# Shaping a minibinder against a cyanobacterial DUF1016 protein

Target, a DUF1016 domain-containing protein from Cyanophyceae (possibly just one domain of it): MSKLEPRPSSTLFQEIRDLIDQARQRTAIAVNAELTLLYWQVGQRIHTQILQGDRATYGRQIINTLSAQLTEVYGKGWSKRQLHQCVQFAIAFPELQIVHN

Starting binder, 73 residues: SFKEFREKMISILREKLGDKIDVNTAFYSLLFLIAQGQFDMSPDEILEYLENMPPEELEKLVREAIEMVKENQ

Structure prediction before any mutation:
């Protein structure tokens, strides 16, 4: 019967798997939190800009122009719908503080 | 306030999900859905909606939210 090595299967593997999974989970949470904060900040800044205008169409013009500019630089993910949703998010939460630790 | 919203939502998630899903993962995944406009509700209405949701349906919603976050990263 070989004594070369019992496989370091259940205990060692599970402990290392837990370390990897926990680190991956913390990283995913941090990335998600940063994206959510970004969307809020974008929405807040657009909302402030819209409030400086006098006409309902001013906000639509801002969003349409900004969407085209951001899409050219960063690609998809900055559609007119996404920017509108960012504004609605900032309106729903006038103060947002992401604390992720 | 957002702090109160976060505290209330985390309480709901902890109660209904237990240790099945990490509460912070669940919270930020649902917050992403809110930021995407997936709920046509005010923050208080969202809290009531989740509070009244059966635990197994909340778990399903949270797991779907987690997948949507992954698809947008």
């Amino acid at each position: 019967m070989s004594k070369l090595e019992p496989r370091p299967s259940s205990t060692l593997f599970q402990e290392i798997r837990d370390l990897i999974d926990q680190a991956r989970q913390r990283t995913a949470i941090a990335v998600n939190a940063e994206l959510t904060l970004l969307y809020w900040q974008v929405g807040q800044r657009i909302h402030t800009q819209i409030l400086q205008g006098d006409r309902a169409t001013y906000g639509r013009q801002i969003i349409n122009t900004l969407s085209a500019q951001l899409t050219e630089v960063y690609g998809k993910g900055w559609s007119k719908r996404q920017l509108h949703q960012c504004v609605q998010f900032a309106i729903a939460f006038p103060e947002l503080q992401i604390v992720h630790n | 306030s957002f702090k109160e919203f976060r505290e209330k939502m985390i309480s709901i998630l902890r109660e209904k999900l237990g240790d099945k899903i990490d509460v912070n993962t669940a919270f930020y995944s649902l917050l992403f859905l809110i930021a995407q406009g997936q709920f046509d509700m005010s923050p208080d209405e969202i809290l009531e909606y989740l509070e009244n949701m059966p635990p197994e349906e909340l778990e399903k919603l949270v797991r779907e939210a987690i997948e949507m976050v992954k698809e947008n990263q």

The site included a helical stretch of the target from Q25 to Y39, further helical residues from R81 to A92, and a loop from F93 to H100. The binder's second helix supplied most of the contacts, with help from its other three helices and its loops. Every effect described here came from a model's rating of a predicted interface, so neither the structures nor the outcomes were measured.

## The middle of helix 2 and the start of helix 1

The first trial was A35G, at a helix 2 alanine that rested against target F89. Predicted affinity decreased sharply, and the model could no longer place the binder reliably. Glycine removes the methyl group and favors helices less than alanine, and either could have mattered.

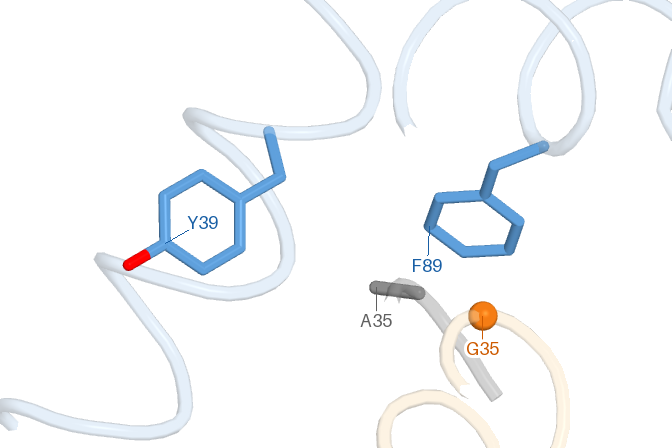
A35G beside target Y39 and F89, with the old side chain in gray, the new one in orange and target residues in blue. Only one of the repeated predictions is pictured each time, with dashes for its possible hydrogen bonds; the discussion ignores those that don't recur across predictions.

Next came F2M in helix 1, where the phenylalanine lay against target F93, L96 and Q97. This variant ranked lower and had no dependable binding pose. Methionine is also hydrophobic, but a flexible chain probably made a poor substitute for a broad, rigid ring.

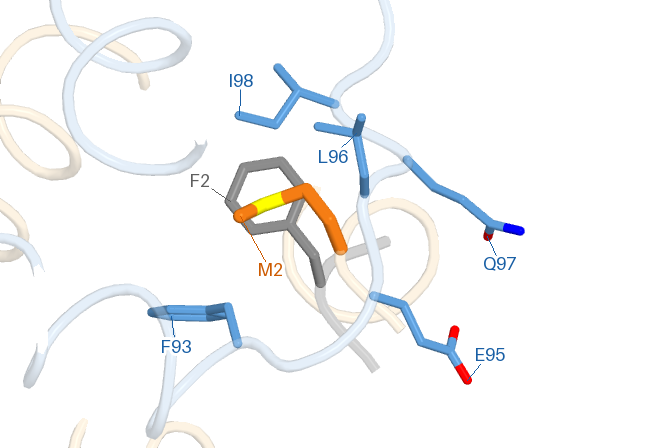
F2M with target F93, E95, L96, Q97 and I98.

Q36M and V69N were tried together. Binder Q36, in helix 2, had hydrogen-bonded to target Q82, while binder V69, in helix 4, had touched target N32. The pair was predicted to improve binding and became the best design so far. M36 now leaned on target Y39, and N69 added a hydrogen bond to target N32, although binder Y28 lost its backbone hydrogen bond to that residue. Methionine suits an aromatic neighbor and asparagine can pair with another amide, but the gain could not be assigned to either alone.

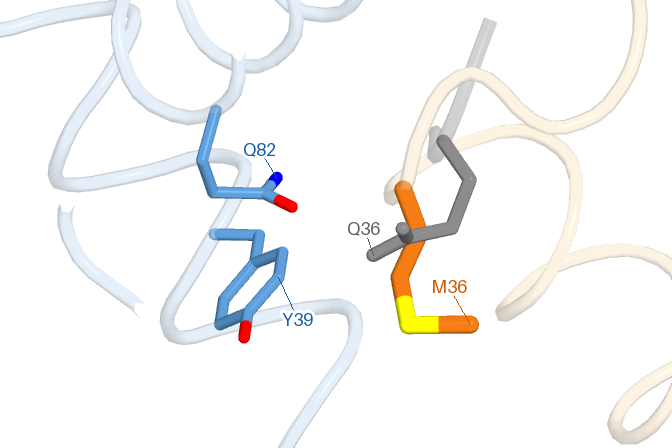
Q36M with target Y39 and Q82.

On this new background, A35S altered the alanine that now touched target Y39 as well as F89. The predicted effect was negative. Serine kept both contacts, but binder M36 lost its contact with Y39. A hydroxyl was probably less welcome than a plain methyl between two aromatic rings.

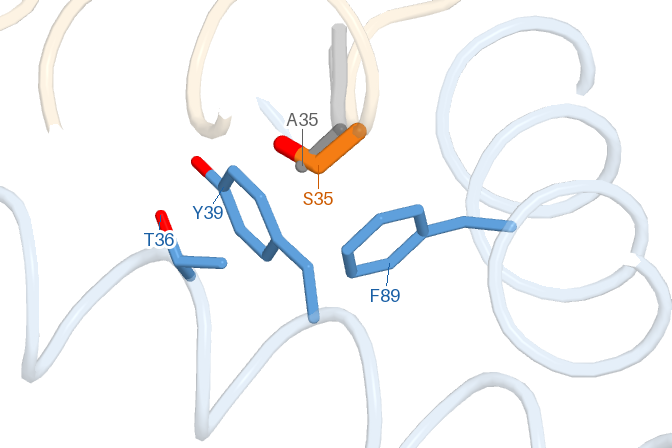
A35S among target T36, Y39 and F89.

R6M replaced a helix 1 arginine that only grazed target V99. Predicted affinity increased, so the mutation was kept alongside Q36M and V69N. M6 made no consistent contact with the target, and a hydrogen bond from binder D22 to target Q25 disappeared. The contacts did not explain the gain.

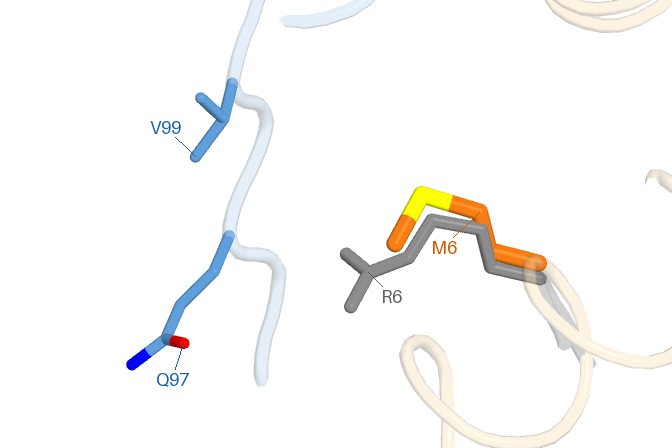
R6M near target Q97 and V99.

F2M was then tried on the updated design, where the ring still sat against target F93, L96 and Q97. It was predicted to bind far worse. Again no reliable pose emerged, which supported the idea that hydrophobicity alone was not enough here.

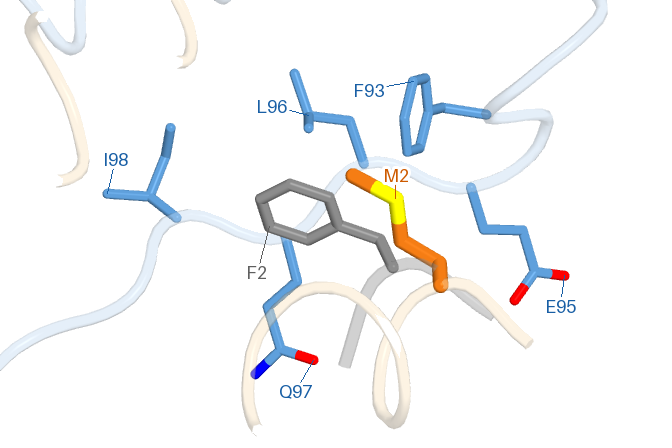
F2M in the design carrying M6, with target F93 and E95 through I98.

## Along helix 2, facing target Q25, Y39 and F89

F32W enlarged a binder ring that touched target N32, L35 and Y39. Predicted affinity decreased steeply. Tryptophan still reached L35 and Y39 but no longer met N32, suggesting that its larger ring system could not settle into the space phenylalanine had occupied.

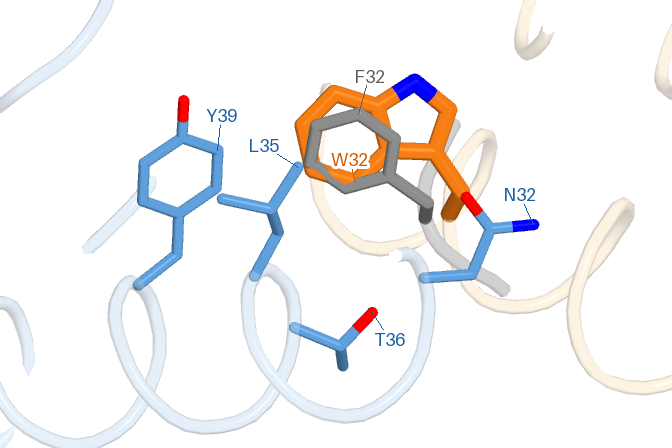
F32W with target N32, L35, T36 and Y39.

Near the start of helix 2, T25E changed a threonine that hydrogen-bonded to target Q25 and touched target I29. The variant ranked higher and took over as the best design so far. Glutamate preserved both interactions and also lay against Q25. Its longer chain may have offered more contact surface while still presenting a hydrogen-bond acceptor to the glutamine.

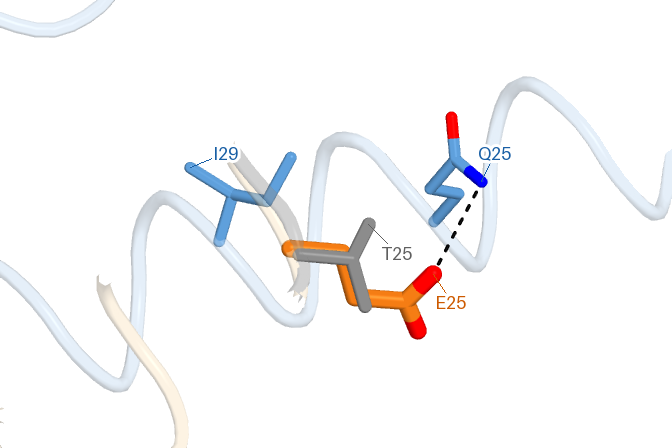
T25E next to target Q25 and I29.

I34F put an aromatic ring in place of the binder isoleucine that contacted target F89. This was predicted to impair binding severely. The ring reached both F89 and F93 on the target, but neighboring binder A35 lost a contact it had been making with target T36. The extra bulk may have nudged the helix out of position, outweighing the new contact.

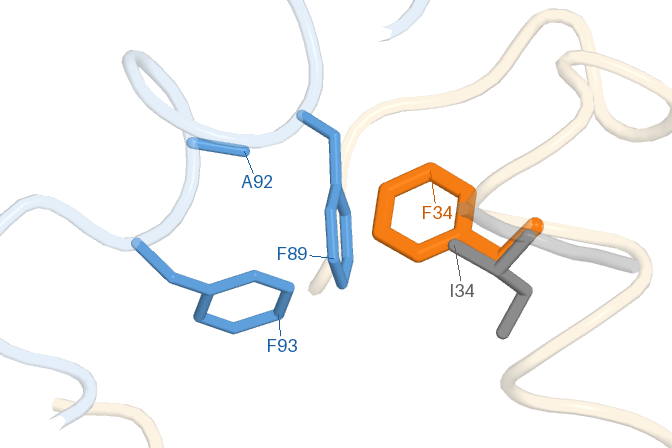
I34F with target F89, A92 and F93.

M36T shortened the binder methionine, which lay on target Y39 and by now made a backbone hydrogen bond to target Q82. The predicted effect was strongly negative. Threonine still touched Y39, but the hydrogen bond was gone, as was the contact between binder A35 and target T36. A short, beta-branched residue is less comfortable in a helix than methionine or glutamine, and may have disturbed how this turn sat.

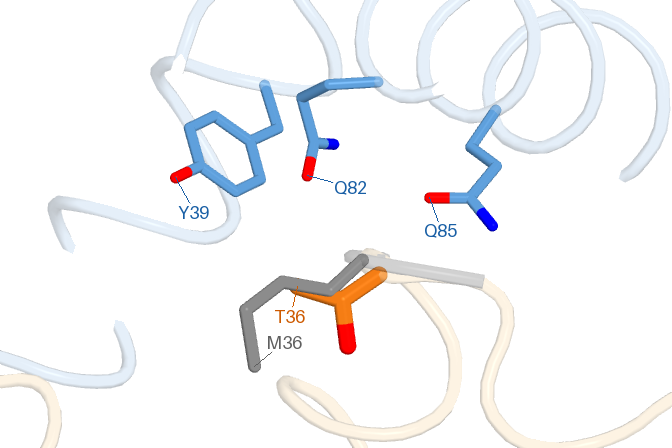
M36T with target Y39, Q82 and Q85.

Another trial combined N24D and L31N in helix 2. Binder N24 had only brushed target I29, whereas binder L31 rested on target T36. The double mutant ranked far lower, with no trustworthy pose. Putting a polar amide in place of an interface leucine was a plausible cause, though the added charge at position 24 could also have contributed.

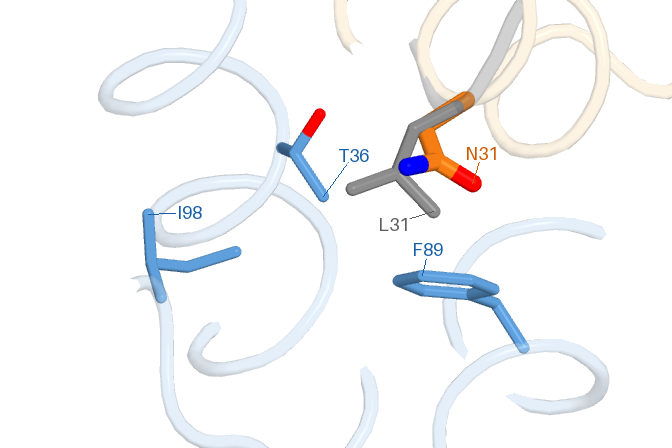
L31N near target T36, F89 and I98, with the variant laid onto the earlier design's pose.

E25I was paired with Y28A. Binder E25 had hydrogen-bonded to target Q25 and touched Q25 and I29. Binder Y28 had reached across target I29, A33, I98 and H100 and hydrogen-bonded to the backbone of V99. Together the mutations were predicted to bind worse.

The isoleucine touched target Q25, A28 and I29 without a hydrogen bond, and the alanine retained only I29. New interactions appeared elsewhere, from binder M6 to target V99, binder L31 to target I98, and binder D22 to target Q25, the last a hydrogen bond. These may have partly offset the loss of the tyrosine's reach and two hydrogen bonds, but the two mutations could not be judged separately.

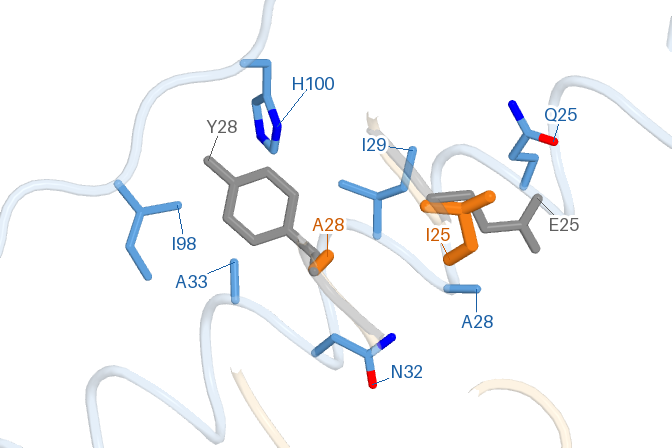
Y28A and E25I with target Q25, A28, I29, N32, A33, I98 and H100.

## The flanking loops, helix 4 and the target's Q25–N32 stretch

D22S and G37W changed the loops at either end of helix 2. Binder D22 had touched target Q25, and binder G37 had made only glancing contact with target R81 and Q85. Predicted affinity decreased greatly, and the binder's placement became uncertain. Tryptophan might have crowded the target or strained a turn that needed glycine, but the loss of the aspartate was also a possible cause.

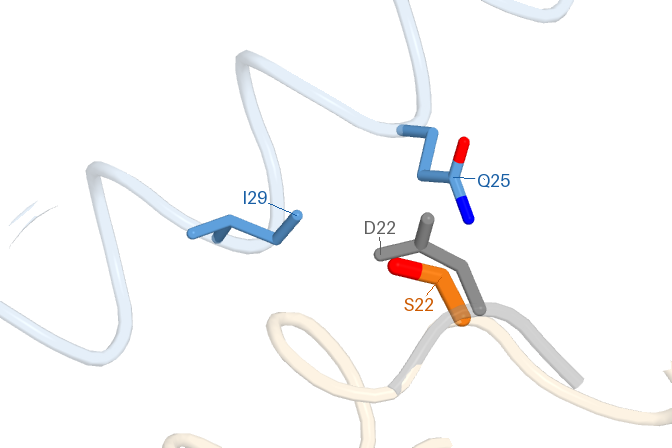
D22S near target Q25 and I29.

E25K reversed the charge of the binder glutamate that hydrogen-bonded to target Q25 and lay against Q25 and I29. The variant was predicted to bind much worse. Lysine touched both residues but made no hydrogen bond. Length alone was evidently insufficient: the position seemed to favor a hydrogen-bond acceptor, which threonine and glutamate both supplied, and it may also have disfavored positive charge.

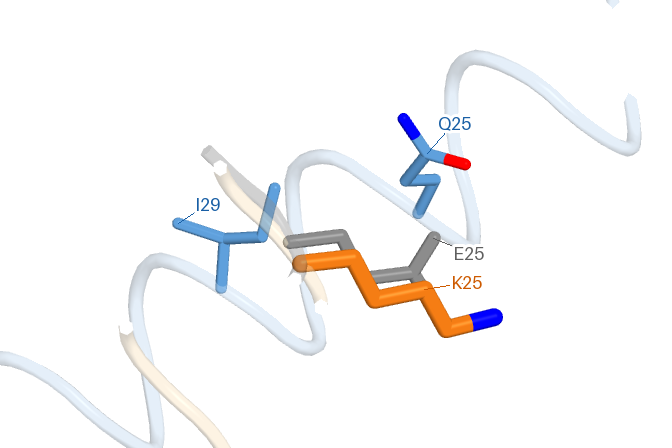
E25K beside target Q25 and I29.

At the binder's C-terminal end, N69D was combined with Q73V. By this stage N69 only skimmed target N32, while Q73 lay against target V31. The pair ranked much lower. D69 touched and hydrogen-bonded to N32, but V73 had no lasting target contact, and binder A35 lost its contact with target T36. Valine may have been too short to reach V31, or the new charge may have been costly despite its hydrogen bond.

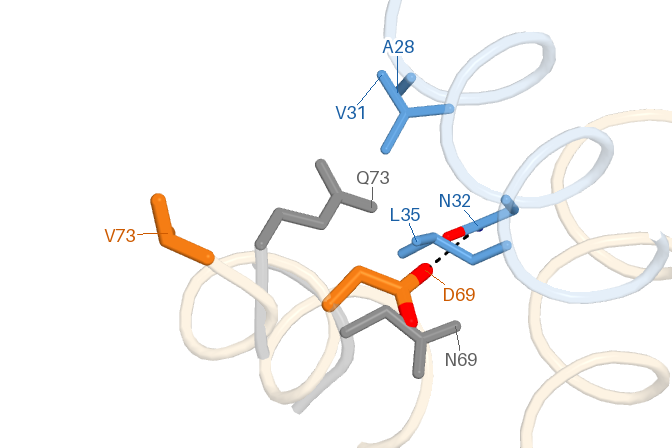
Q73V and N69D with target A28, V31, N32 and L35.

## Contacts around target T36, F89 and F93

L31Q changed only the binder leucine resting on target T36. It was predicted to impair binding heavily, and the model found no convincing pose. This echoed the earlier variant containing L31N and showed that an amide here could be damaging without N24D. The position probably needed a nonpolar side chain.

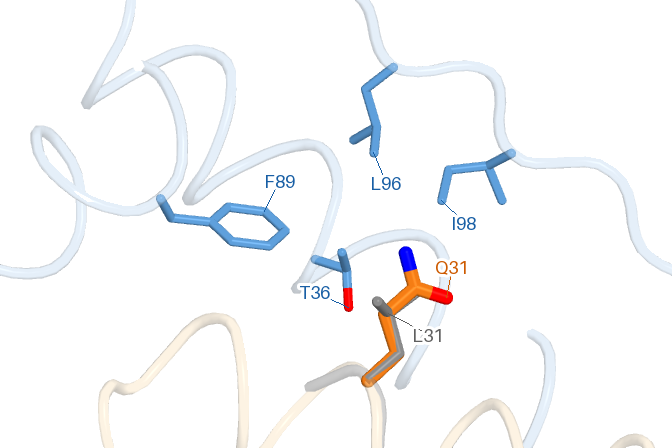
L31Q near target T36, F89, L96 and I98, with the variant laid onto the earlier design's pose.

A35G was revisited, with the binder alanine now touching target T36 and F89. Predicted affinity again decreased sharply, leaving no reliable pose. Taken with the serine result, this suggested that a small, nonpolar, helix-favoring residue suited the spot.

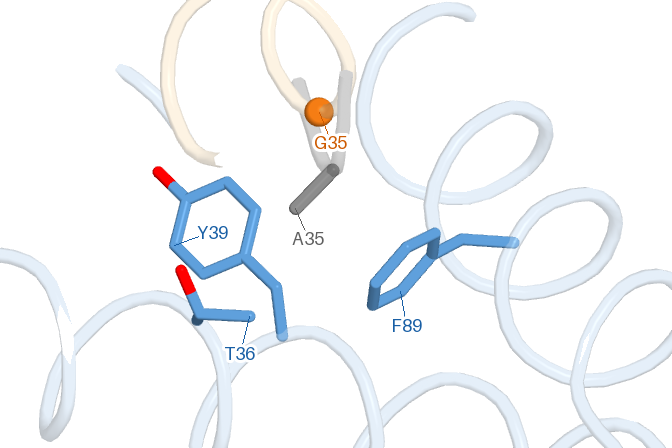
A35G near target T36, Y39 and F89, with the variant laid onto the earlier design's pose.

F2G removed the binder ring that lay against target F93, L96 and Q97. The predicted effect was large and negative. Glycine merely grazed target E95. Binder I34 picked up a contact with target F93, while binder A35 lost target T36. As with methionine at this position, the likely problem was the missing aromatic surface against the target's loop.

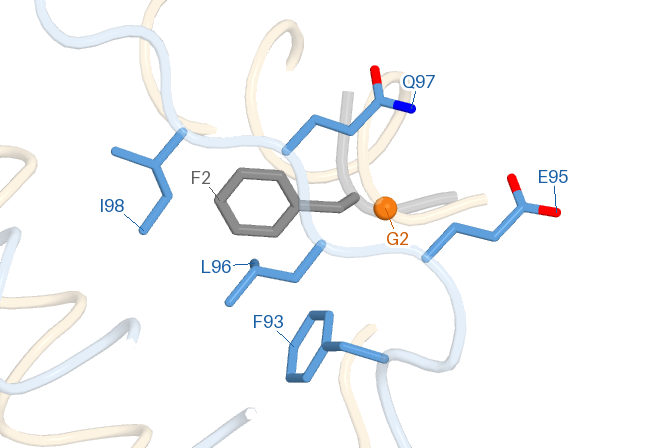
F2G with target F93, E95, L96, Q97 and I98.

## The resulting design and what the target wants

The best design overall carried R6M, T25E, Q36M and V69N. It ranked far higher than the starting binder, and its interface was predicted with confidence.

Final binder: SFKEFMEKMISILREKLGDKIDVNEAFYSLLFLIAMGQFDMSPDEILEYLENMPPEELEKLVREAIEMNKENQ

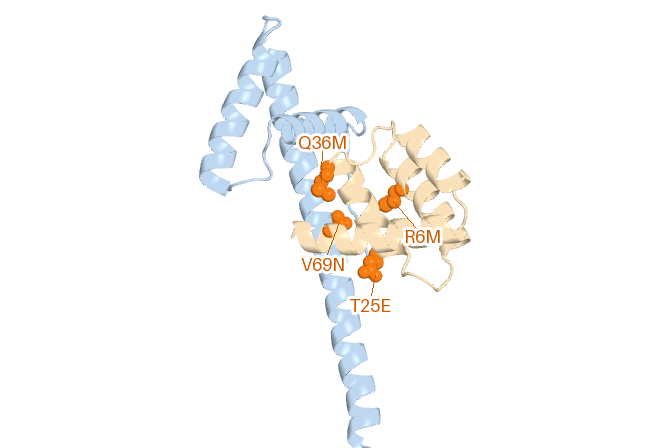
The whole final complex, with the target in pale blue, the binder in pale orange and side chains that differ from the start as orange spheres.

The predictions favored a closely fitted, mostly nonpolar interface. On the binder, that meant phenylalanine at position 2 against target F93, L96 and Q97, leucine at 31 against target T36, and phenylalanine at 32 against target N32, L35 and Y39. Isoleucine at 34 and alanine at 35 suited target F89, and methionine at 36 suited target Y39. Binder F5 and P43 also touched target F93, but were never varied.

Toward the edge of the site, the predictions favored glutamate at binder position 25, hydrogen-bonding to target Q25. Binder Y28 bridged the target's helix and loop and looked worth keeping, although it was only changed in a pair. The same caveat applied to binder D22, G37 and Q73. Methionine at 6 and asparagine at 69 were retained without firm target contacts in the final model, and only the methionine had shown a predicted benefit on its own.

The predictions disfavored larger rings at binder positions 32 and 34, methionine or glycine at 2, polar amides at 31, glycine or serine at 35, threonine at 36 and lysine at 25. Size and polarity appeared to matter more than simply reaching another target residue.